Biochemist: The target is a bacterial IS200/IS605 family transposase. Every structure and binding outcome we discuss comes from a structure prediction model, not from an experiment.
Target sequence: MANTYTQIHLQFVFAVKHRTSLISPIWKKELYLYISGIVENNGHKLLAINGMPDHIHIFIGMRPTQSVSDLLQDIKRNSSLWINQKGFIRGKFEWQEGYGAFSYSKSHVENVINYIHKQEEHHKKQSFREEYLEFLKKFDIDYNEKYIFREPQ
Starting binder, our first baseline: GEEEINKIADKAYNKIMKIIKDEKLDDEEKIDKIVELLRKEIKILRKNGLESHILRLLYYGLQPISEFLEDKEPDEVIDFEYKVLEKLEEQ

The predicted pose of the binder on its target:
Amino acid sequence: MANTYTQIHLQFVFAVKHRTSLISPIWKKELYLYISGIVENNGHKLLAINGMPDHIHIFIGMRPTQSVSDLLQDIKRNSSLWINQKGFIRGKFEWQEGYGAFSYSKSHVENVINYIHKQEEHHKKQSFREEYLEFLKKFDIDYNEKYIFREPQ
Amino acid sequence: GEEEINKIADKAYNKIMKIIKDEKLDDEEKIDKIVELLRKEIKILRKNGLESHILRLLYYGLQPISEFLEDKEPDEVIDFEYKVLEKLEEQ
């Protein structure tokens, strides 16, 4: 894509089905590396990835070569298949249907990276649902509370 | 083979699930019982030359912590898992 110049920075957020805290510290870094590989194989730049046992944040520099929905479908399908193939979970691992995607200017990139790296510290003070609702309000997104991520079951 | 480690790991899962669900135990008692159980199973695996199976035991053994600590937030779940792992590394 000669002569195409972009600065597109997106944070993706999605959760384990039912918000079950299945992502364990003993294999989460392998998952993050696997997802990073998917992002890079699609031609995008990984800026940060981190999360909690029930959800994940992925921050990328995105090239305008595919839709967000196609990229997220690729990430979620391949990572869940990989998790199940590796035998990390007794039973079946699934992501919750849906995702959040939030855009950021170049000037905010470093702050978003730092925020993502501090997820464990952040969530000692705030639940994932509270965090997600703040994102929706900050980005002026209309939402139906019935369809927002439920509390863990 | 694969079926044998799955049976061992599945038994650990079920025993640890019962420990987590026991309302008579506080968190430290649950952690200590889980650590004791996992240490015994790891020792058996090593004695029988099955060290390669320890990771599957840990994956399944820690999973009830994630699934059945229903009154805890995700940060509390991860703190619980870290305490188990830290004690397993002690001799």
What's the likely effect of Q63W/D75I?

Structural biologist: Likely a loss in binding, and a large one by prediction. In the baseline, Q63 on the binder's third helix lies against the target's L22, I89 and R90, and its side chain hydrogen-bonds to the backbone of R90. D75, on the fourth helix, sits against H123 and K124. With both mutations the model no longer settles on a placement, so there are no new contacts to read. Tryptophan is much bulkier than glutamine and may not fit at 63, but the pair doesn't separate the two effects. The baseline stays.

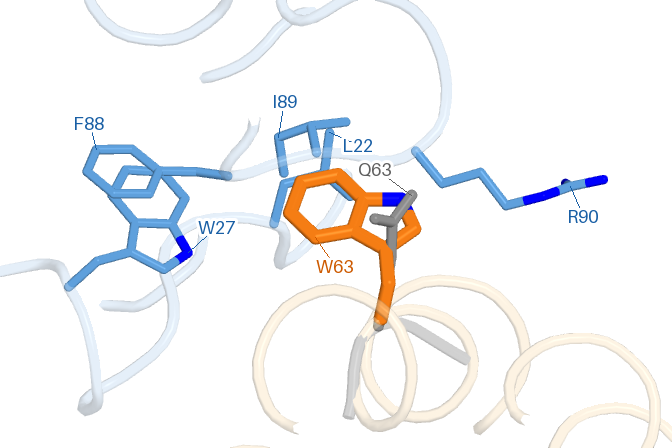
Q63W, with the old side chain in gray, the new one in orange and the target's L22, W27, F88, I89 and R90 in blue, laid onto the earlier design's pose. Dashes in these pictures mark polar contacts in a single prediction; the text counts only contacts that most of the models share.

Biochemist: What does Y59I/S66V do to the strength of the complex?

Structural biologist: The prediction is that it weakens it. Y59, on helix 3, covers the target's I26, W27 and F88; I59 keeps only F88. S66, further along that helix, loses its side chain's hydrogen bond to the backbone of S21, though V66 still touches S21 and picks up L22. Valine can't make that bond, and isoleucine is smaller than tyrosine, so either change could contribute. The baseline is unchanged.

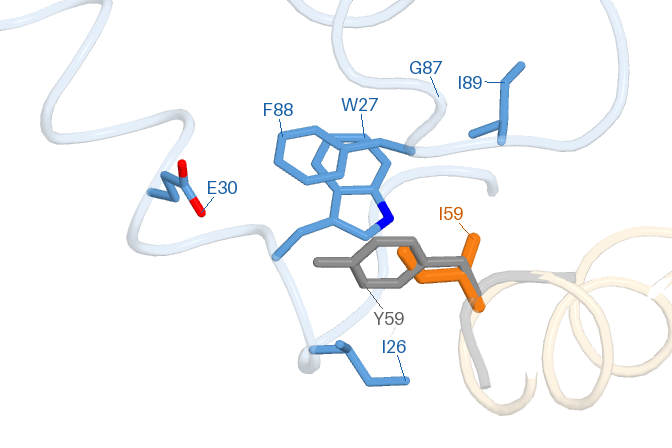
Y59I beside the target's I26, W27, E30, G87, F88 and I89.

Biochemist: Describe the binding consequence of the Q63G/D75R variant.

Structural biologist: Decline, and a steep one in the model. Again there is no trustworthy placement. Glycine has no side chain to reach L22, I89 and R90 or to bond to R90's backbone. At 75, arginine replaces an acid with a positive charge near the target's K124, which could repel it. Which mutation matters more is unresolved, and the baseline stands.

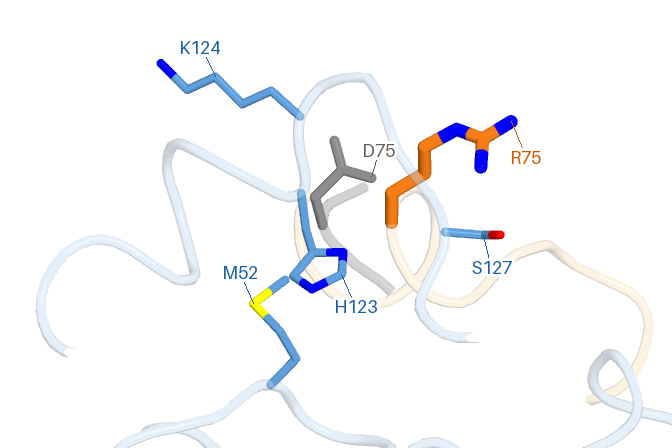
D75R beside the target's M52, H123, K124 and S127.

Biochemist: Would the Y59L/Y82K variant be preferred over the baseline for engaging the target?

Structural biologist: Yes, it is predicted to bind better. L59 still covers I26 and F88, giving up W27. On helix 4, Y82 had touched P25 and hydrogen-bonded to E120; K82 forms a salt bridge with E120 instead. Pairing a positive lysine with a negative glutamate is a plausible source of the gain, but the two mutations came together. Some neighbouring contacts go, including D10's packing against R90. This candidate becomes the baseline, with L59 and K82.

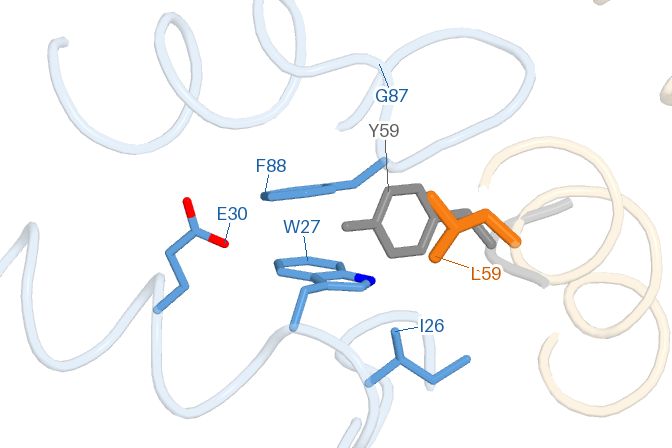
Y59L beside the target's I26, W27, E30, G87 and F88.

Biochemist: On that new baseline, true or false: the D75S/I78V variant would outperform it in binding the target.

Structural biologist: True, the model expects it to outperform. The contacts don't explain why. S75 touches M52, H123 and K124 only lightly, where D75 had rested on K124. V78, on the same helix, keeps P53 but gives up M52 and E120. Both side chains are smaller than the ones they replace, so the gain isn't coming from more coverage at these positions. Both mutations are carried forward.

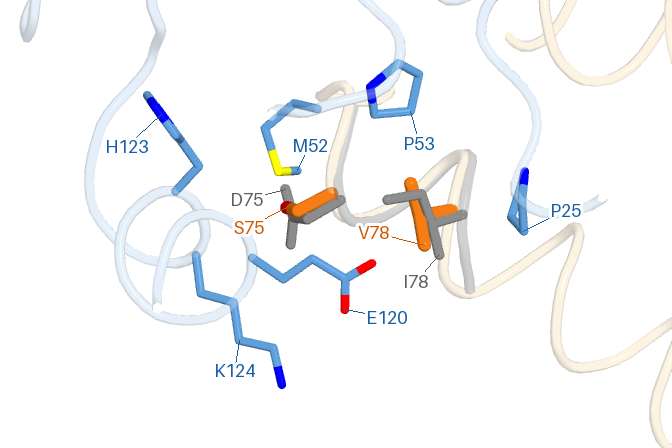
I78V and D75S beside the target's P25, M52, P53, E120, H123 and K124.

Biochemist: What's the verdict on S66V/P74S?

Structural biologist: Neutral; predicted binding is about the same. V66 loses the side-chain hydrogen bond to S21's backbone and the contact with L22, but now rests on S21. S74, at the start of helix 4, keeps P53 and D54 and adds a hydrogen bond to D54. Elsewhere, E73 gains a salt bridge with the target's R19, while E81 loses its hydrogen bond to S24. The gains and losses may simply offset each other. The baseline keeps S66 and P74.

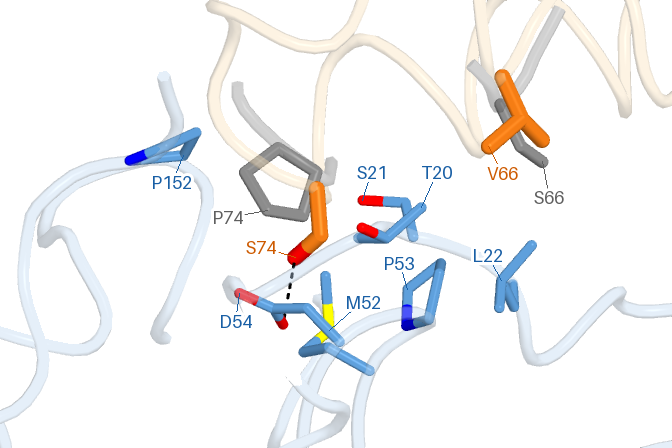
P74S and S66V beside the target's T20, S21, L22, M52, P53, D54 and P152.

Biochemist: What's the likely effect of Q63W/E81F?

Structural biologist: Likely a loss in binding, a large one in the model. Tryptophan at 63 again comes with no dependable placement, now with a different partner. E81, on helix 4, had hydrogen-bonded to the target's S24 and touched P25. What phenylalanine would do there can't be judged from this pair, because there is no reliable pose to inspect. The baseline holds.

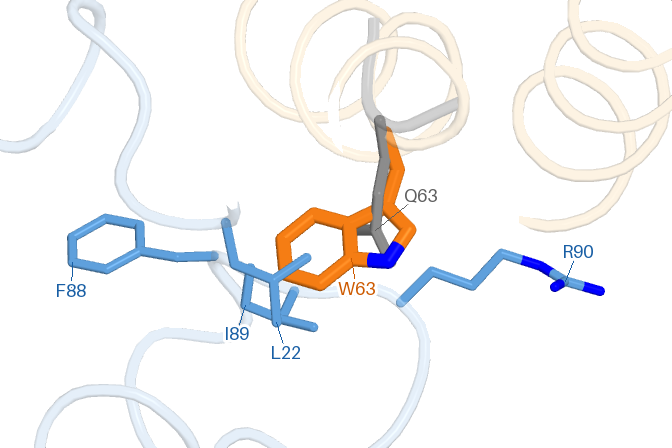
Q63W beside the target's L22, F88, I89 and R90, laid onto the earlier design's pose.

Biochemist: What does D10Q/K82D do to the strength of the complex?

Structural biologist: It is predicted to weaken it greatly. D10, on helix 1, has a salt bridge with the target's R90; Q10 still touches R90 and hydrogen-bonds to it, but carries no charge. K82 loses its salt bridge with E120, and D82 only grazes P25. An aspartate here puts negative charge near a glutamate, which is unfavourable. Both changes remove a charge pair, so the blame can't be divided. The baseline stays.

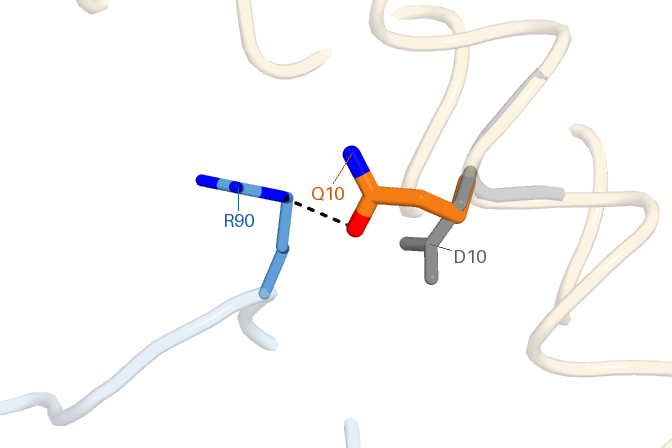
D10Q beside the target's R90.

Biochemist: Describe the binding consequence of the Q63L/S75E variant.

Structural biologist: Decline, again a large one by prediction, with no convincing pose. Leucine is closer to glutamine in size than tryptophan or glycine, but it is nonpolar and can't replace the side-chain hydrogen bond to R90's backbone. S75E restores an acid near K124, and the pair still fails. Its separate effect is unknown, so the baseline doesn't move.

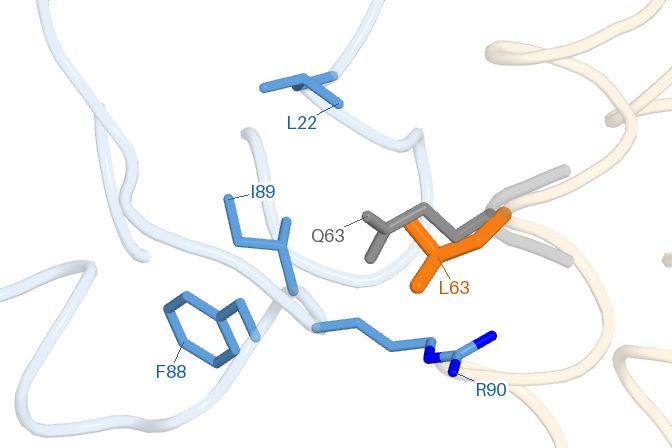
Q63L beside the target's L22, F88, I89 and R90.

Biochemist: Would the L59I/P74G variant be preferred over the baseline for engaging the target?

Structural biologist: No, the baseline is predicted to bind much better. I59 trades I26 for W27 and keeps F88. G74 has only faint contact with S21, M52 and P53, where P74 had rested on P53 and D54; glycine has no side chain to cover that surface. Q63 also loses I89, and E81 its hydrogen bond to S24. This is the second losing pair with isoleucine at 59, though neither isolates it. L59 and P74 remain.

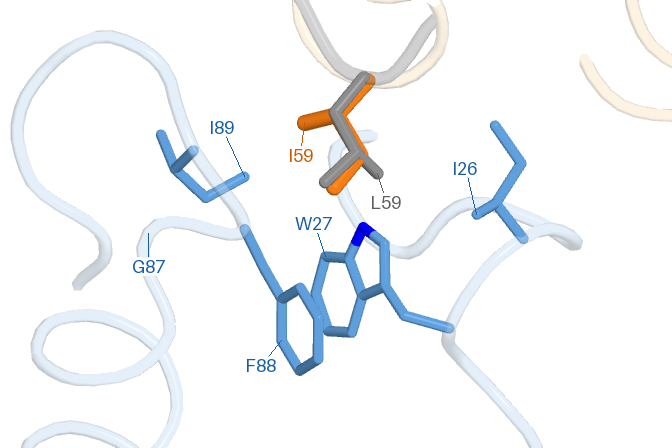
L59I beside the target's I26, W27, G87, F88 and I89.

Biochemist: True or false: the Q63R variant, a single mutation, would outperform the baseline in binding the target.

Structural biologist: False, it would underperform badly, according to the model. With nothing else altered, the loss belongs to position 63. Arginine is long and polar, but it brings a positive charge towards the target's own R90, a likely source of repulsion. No confident arrangement comes out, and Q63 stays in the baseline.

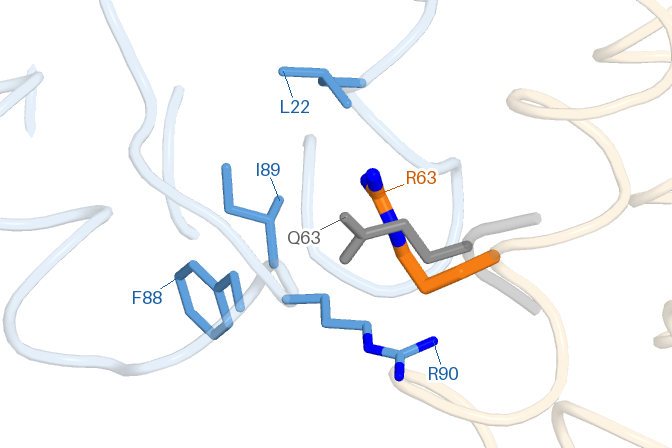
Q63R beside the target's L22, F88, I89 and R90.

Biochemist: What's the verdict on L62W/E67W?

Structural biologist: Unfavourable, with much weaker predicted binding. Both positions are on helix 3. W62 actually gains contact, covering S24, P25 and I26 where L62 had only brushed I26. W67 leaves T20 and L22 for a faint touch on R90. Meanwhile Q63 and S66 both lose L22, and E81 loses its hydrogen bond to S24. Two bulky rings may be disturbing their neighbours, so more contact at one position needn't help overall. The baseline stands.

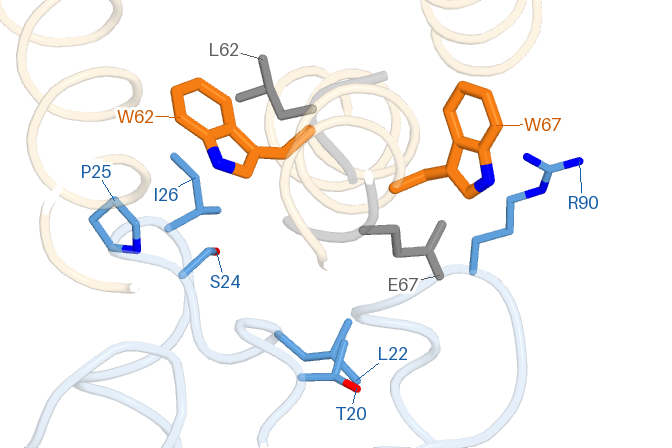
L62W and E67W beside the target's T20, L22, S24, P25, I26 and R90.

Biochemist: What's the likely effect of E81Y alone?

Structural biologist: Likely a gain in binding, and a large one by prediction. E81's hydrogen bond to S24 goes, but Y81 lies against S24, P25 and I26. An aromatic ring suits a proline and an isoleucine better than a charged carboxylate does, which probably outweighs the lost bond and K82's lost contact with P25. As a single mutation, it earns the credit itself. Y81 joins the baseline.

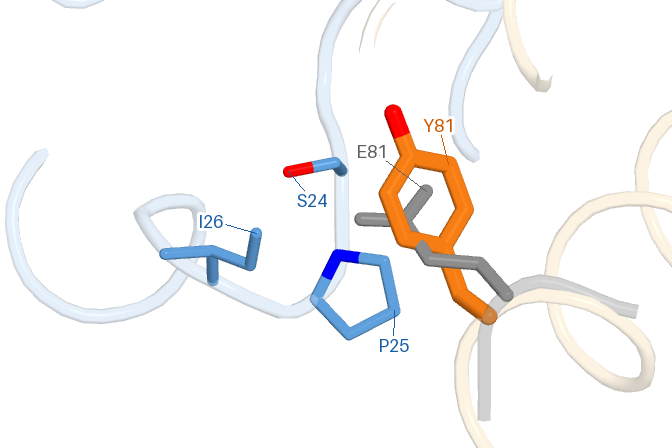
E81Y beside the target's S24, P25 and I26.

Biochemist: What does Y60K/Q63D do to the strength of the complex?

Structural biologist: It is predicted to weaken it severely, with no reliable placement. Y60, on helix 3, rests on the target's I89 and R90; lysine would bring a positive charge near R90. Aspartate at 63 has the opposite charge to R90, but it is shorter than glutamine and may not reach as well. The two effects can't be separated, and the baseline is kept.

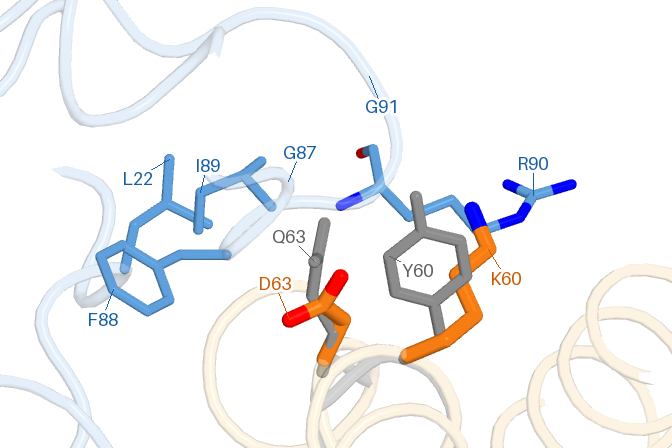
Q63D and Y60K beside the target's L22, G87, F88, I89, R90 and G91, laid onto the earlier design's pose.

Biochemist: Describe the binding consequence of the L62I/Y81N variant.

Structural biologist: Decline, a large one in the model. I62 still touches I26, much as L62 did. N81 barely reaches P25 and loses S24 and I26. Asparagine is small and polar, a poor substitute for a ring over that surface, so position 81 is the likelier cause, though the pair doesn't prove it. The baseline keeps Y81.

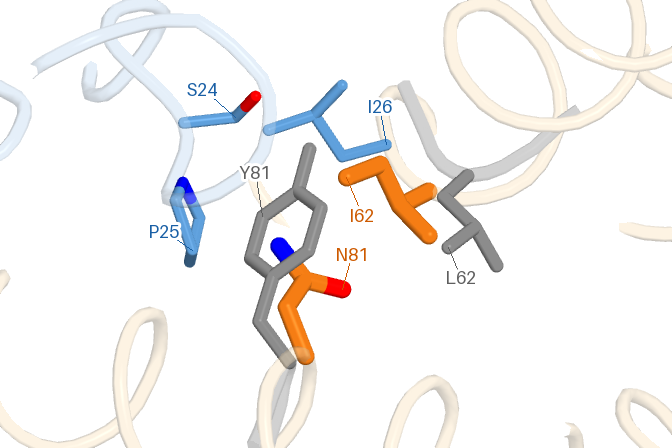
Y81N and L62I beside the target's S24, P25 and I26.

Biochemist: Would the Q63M/S75Q variant be preferred over the baseline for engaging the target?

Structural biologist: No, the baseline is predicted to bind far better. Methionine is long enough to resemble glutamine but lacks its polar end, and the pose is lost once more. In the current baseline, S75's side chain hydrogen-bonds to the backbone of H123 and the residue touches K124. Whether glutamine could do the same can't be read here. Q63 and S75 stay.

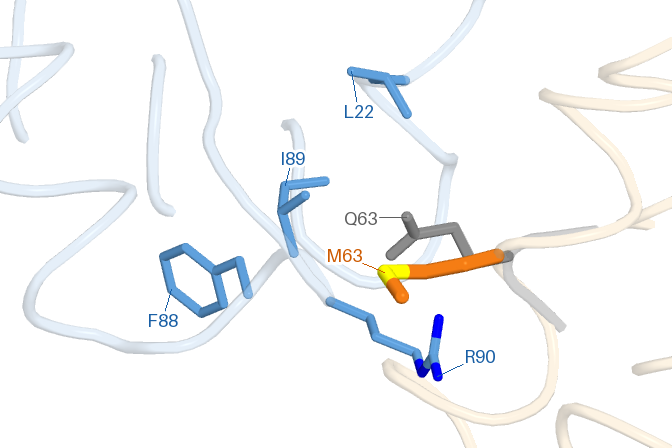
Q63M beside the target's L22, F88, I89 and R90, laid onto the earlier design's pose.

Biochemist: True or false: the L58I/E67A variant would outperform the baseline in binding the target.

Structural biologist: False, it is predicted to underperform by a wide margin. The contacts don't account for such a drop. Position 58 only grazes I26 before and after, and E67's light touch on T20 and L22 disappears with alanine. S66 also loses L22. Those are small changes for a large loss, so the cause stays open, as does the baseline's next challenger.

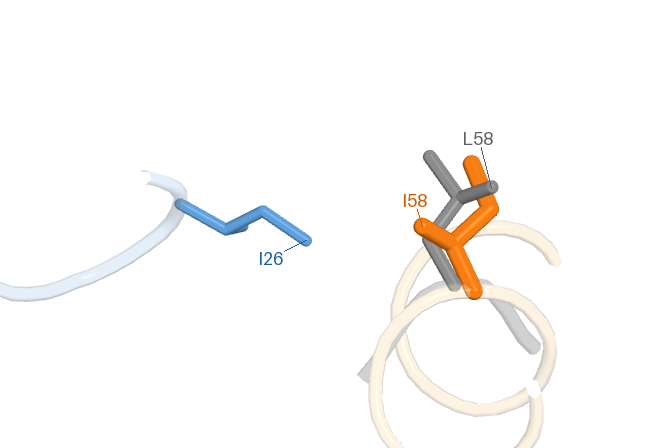
L58I beside the target's I26.

Biochemist: What's the verdict on Y81V?

Structural biologist: Unfavourable, with weaker predicted binding. V81 keeps P25 but loses S24 and I26. Valine is nonpolar, yet smaller than tyrosine and without a ring, so it probably covers too little. This is a single mutation, so the loss belongs to position 81. The baseline is retained.

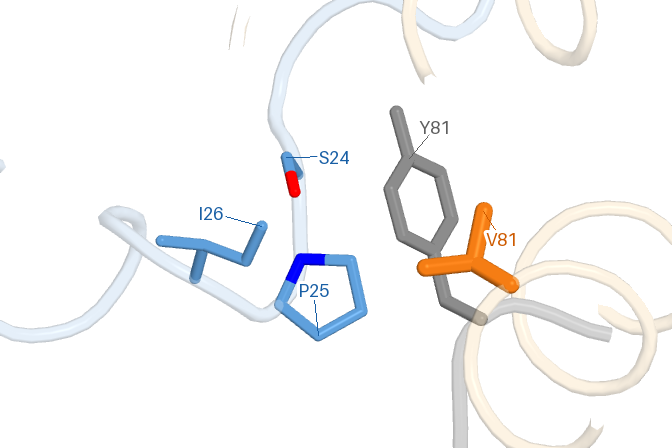
Y81V beside the target's S24, P25 and I26.

Biochemist: So which design is the overall best?

Structural biologist: The baseline that includes E81Y. It differs from the start by Y59L, D75S, I78V, E81Y and Y82K, and is predicted to bind far better.
Best design: GEEEINKIADKAYNKIMKIIKDEKLDDEEKIDKIVELLRKEIKILRKNGLESHILRLLLYGLQPISEFLEDKEPSEVVDFYKKVLEKLEEQ

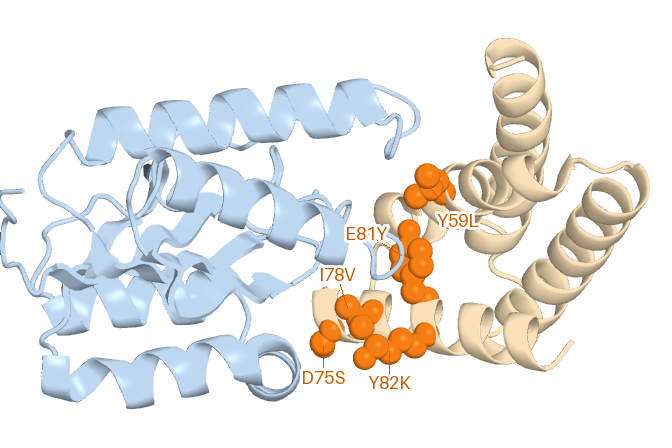
The whole final complex, with the target in pale blue, the binder in pale orange and the side chains that differ from the start as orange spheres.

Biochemist: What does this target want from a binder?

Structural biologist: The predictions most consistently favor glutamine at 63, against L22, I89 and R90. Every replacement tried fails badly, whether large, small, nonpolar or charged, although only arginine was tested alone. Around R90, they favor keeping D10's negative charge and Y60's ring; each was changed only within a pair. Y13 also touches R90 but was never tested.

At 81, they favor a broad aromatic side chain over S24, P25 and I26. Tyrosine beats glutamate and valine in single changes, and asparagine fails in a pair. At 59, leucine over I26 and F88 looks better than isoleucine, with less certainty. L62 is best left alone too, since both pairs that changed it lose.

At 82, a positive charge facing E120 is favored and a negative one is to be avoided, again from pairs. Serine at 75 and valine at 78 arrived together, so their shares of the gain are unknown. S66 and P74 tolerate a joint change to valine and serine, but glycine at 74 appears in a losing pair. Above all, the predictions favor matching each side chain to its patch over simply adding bulk.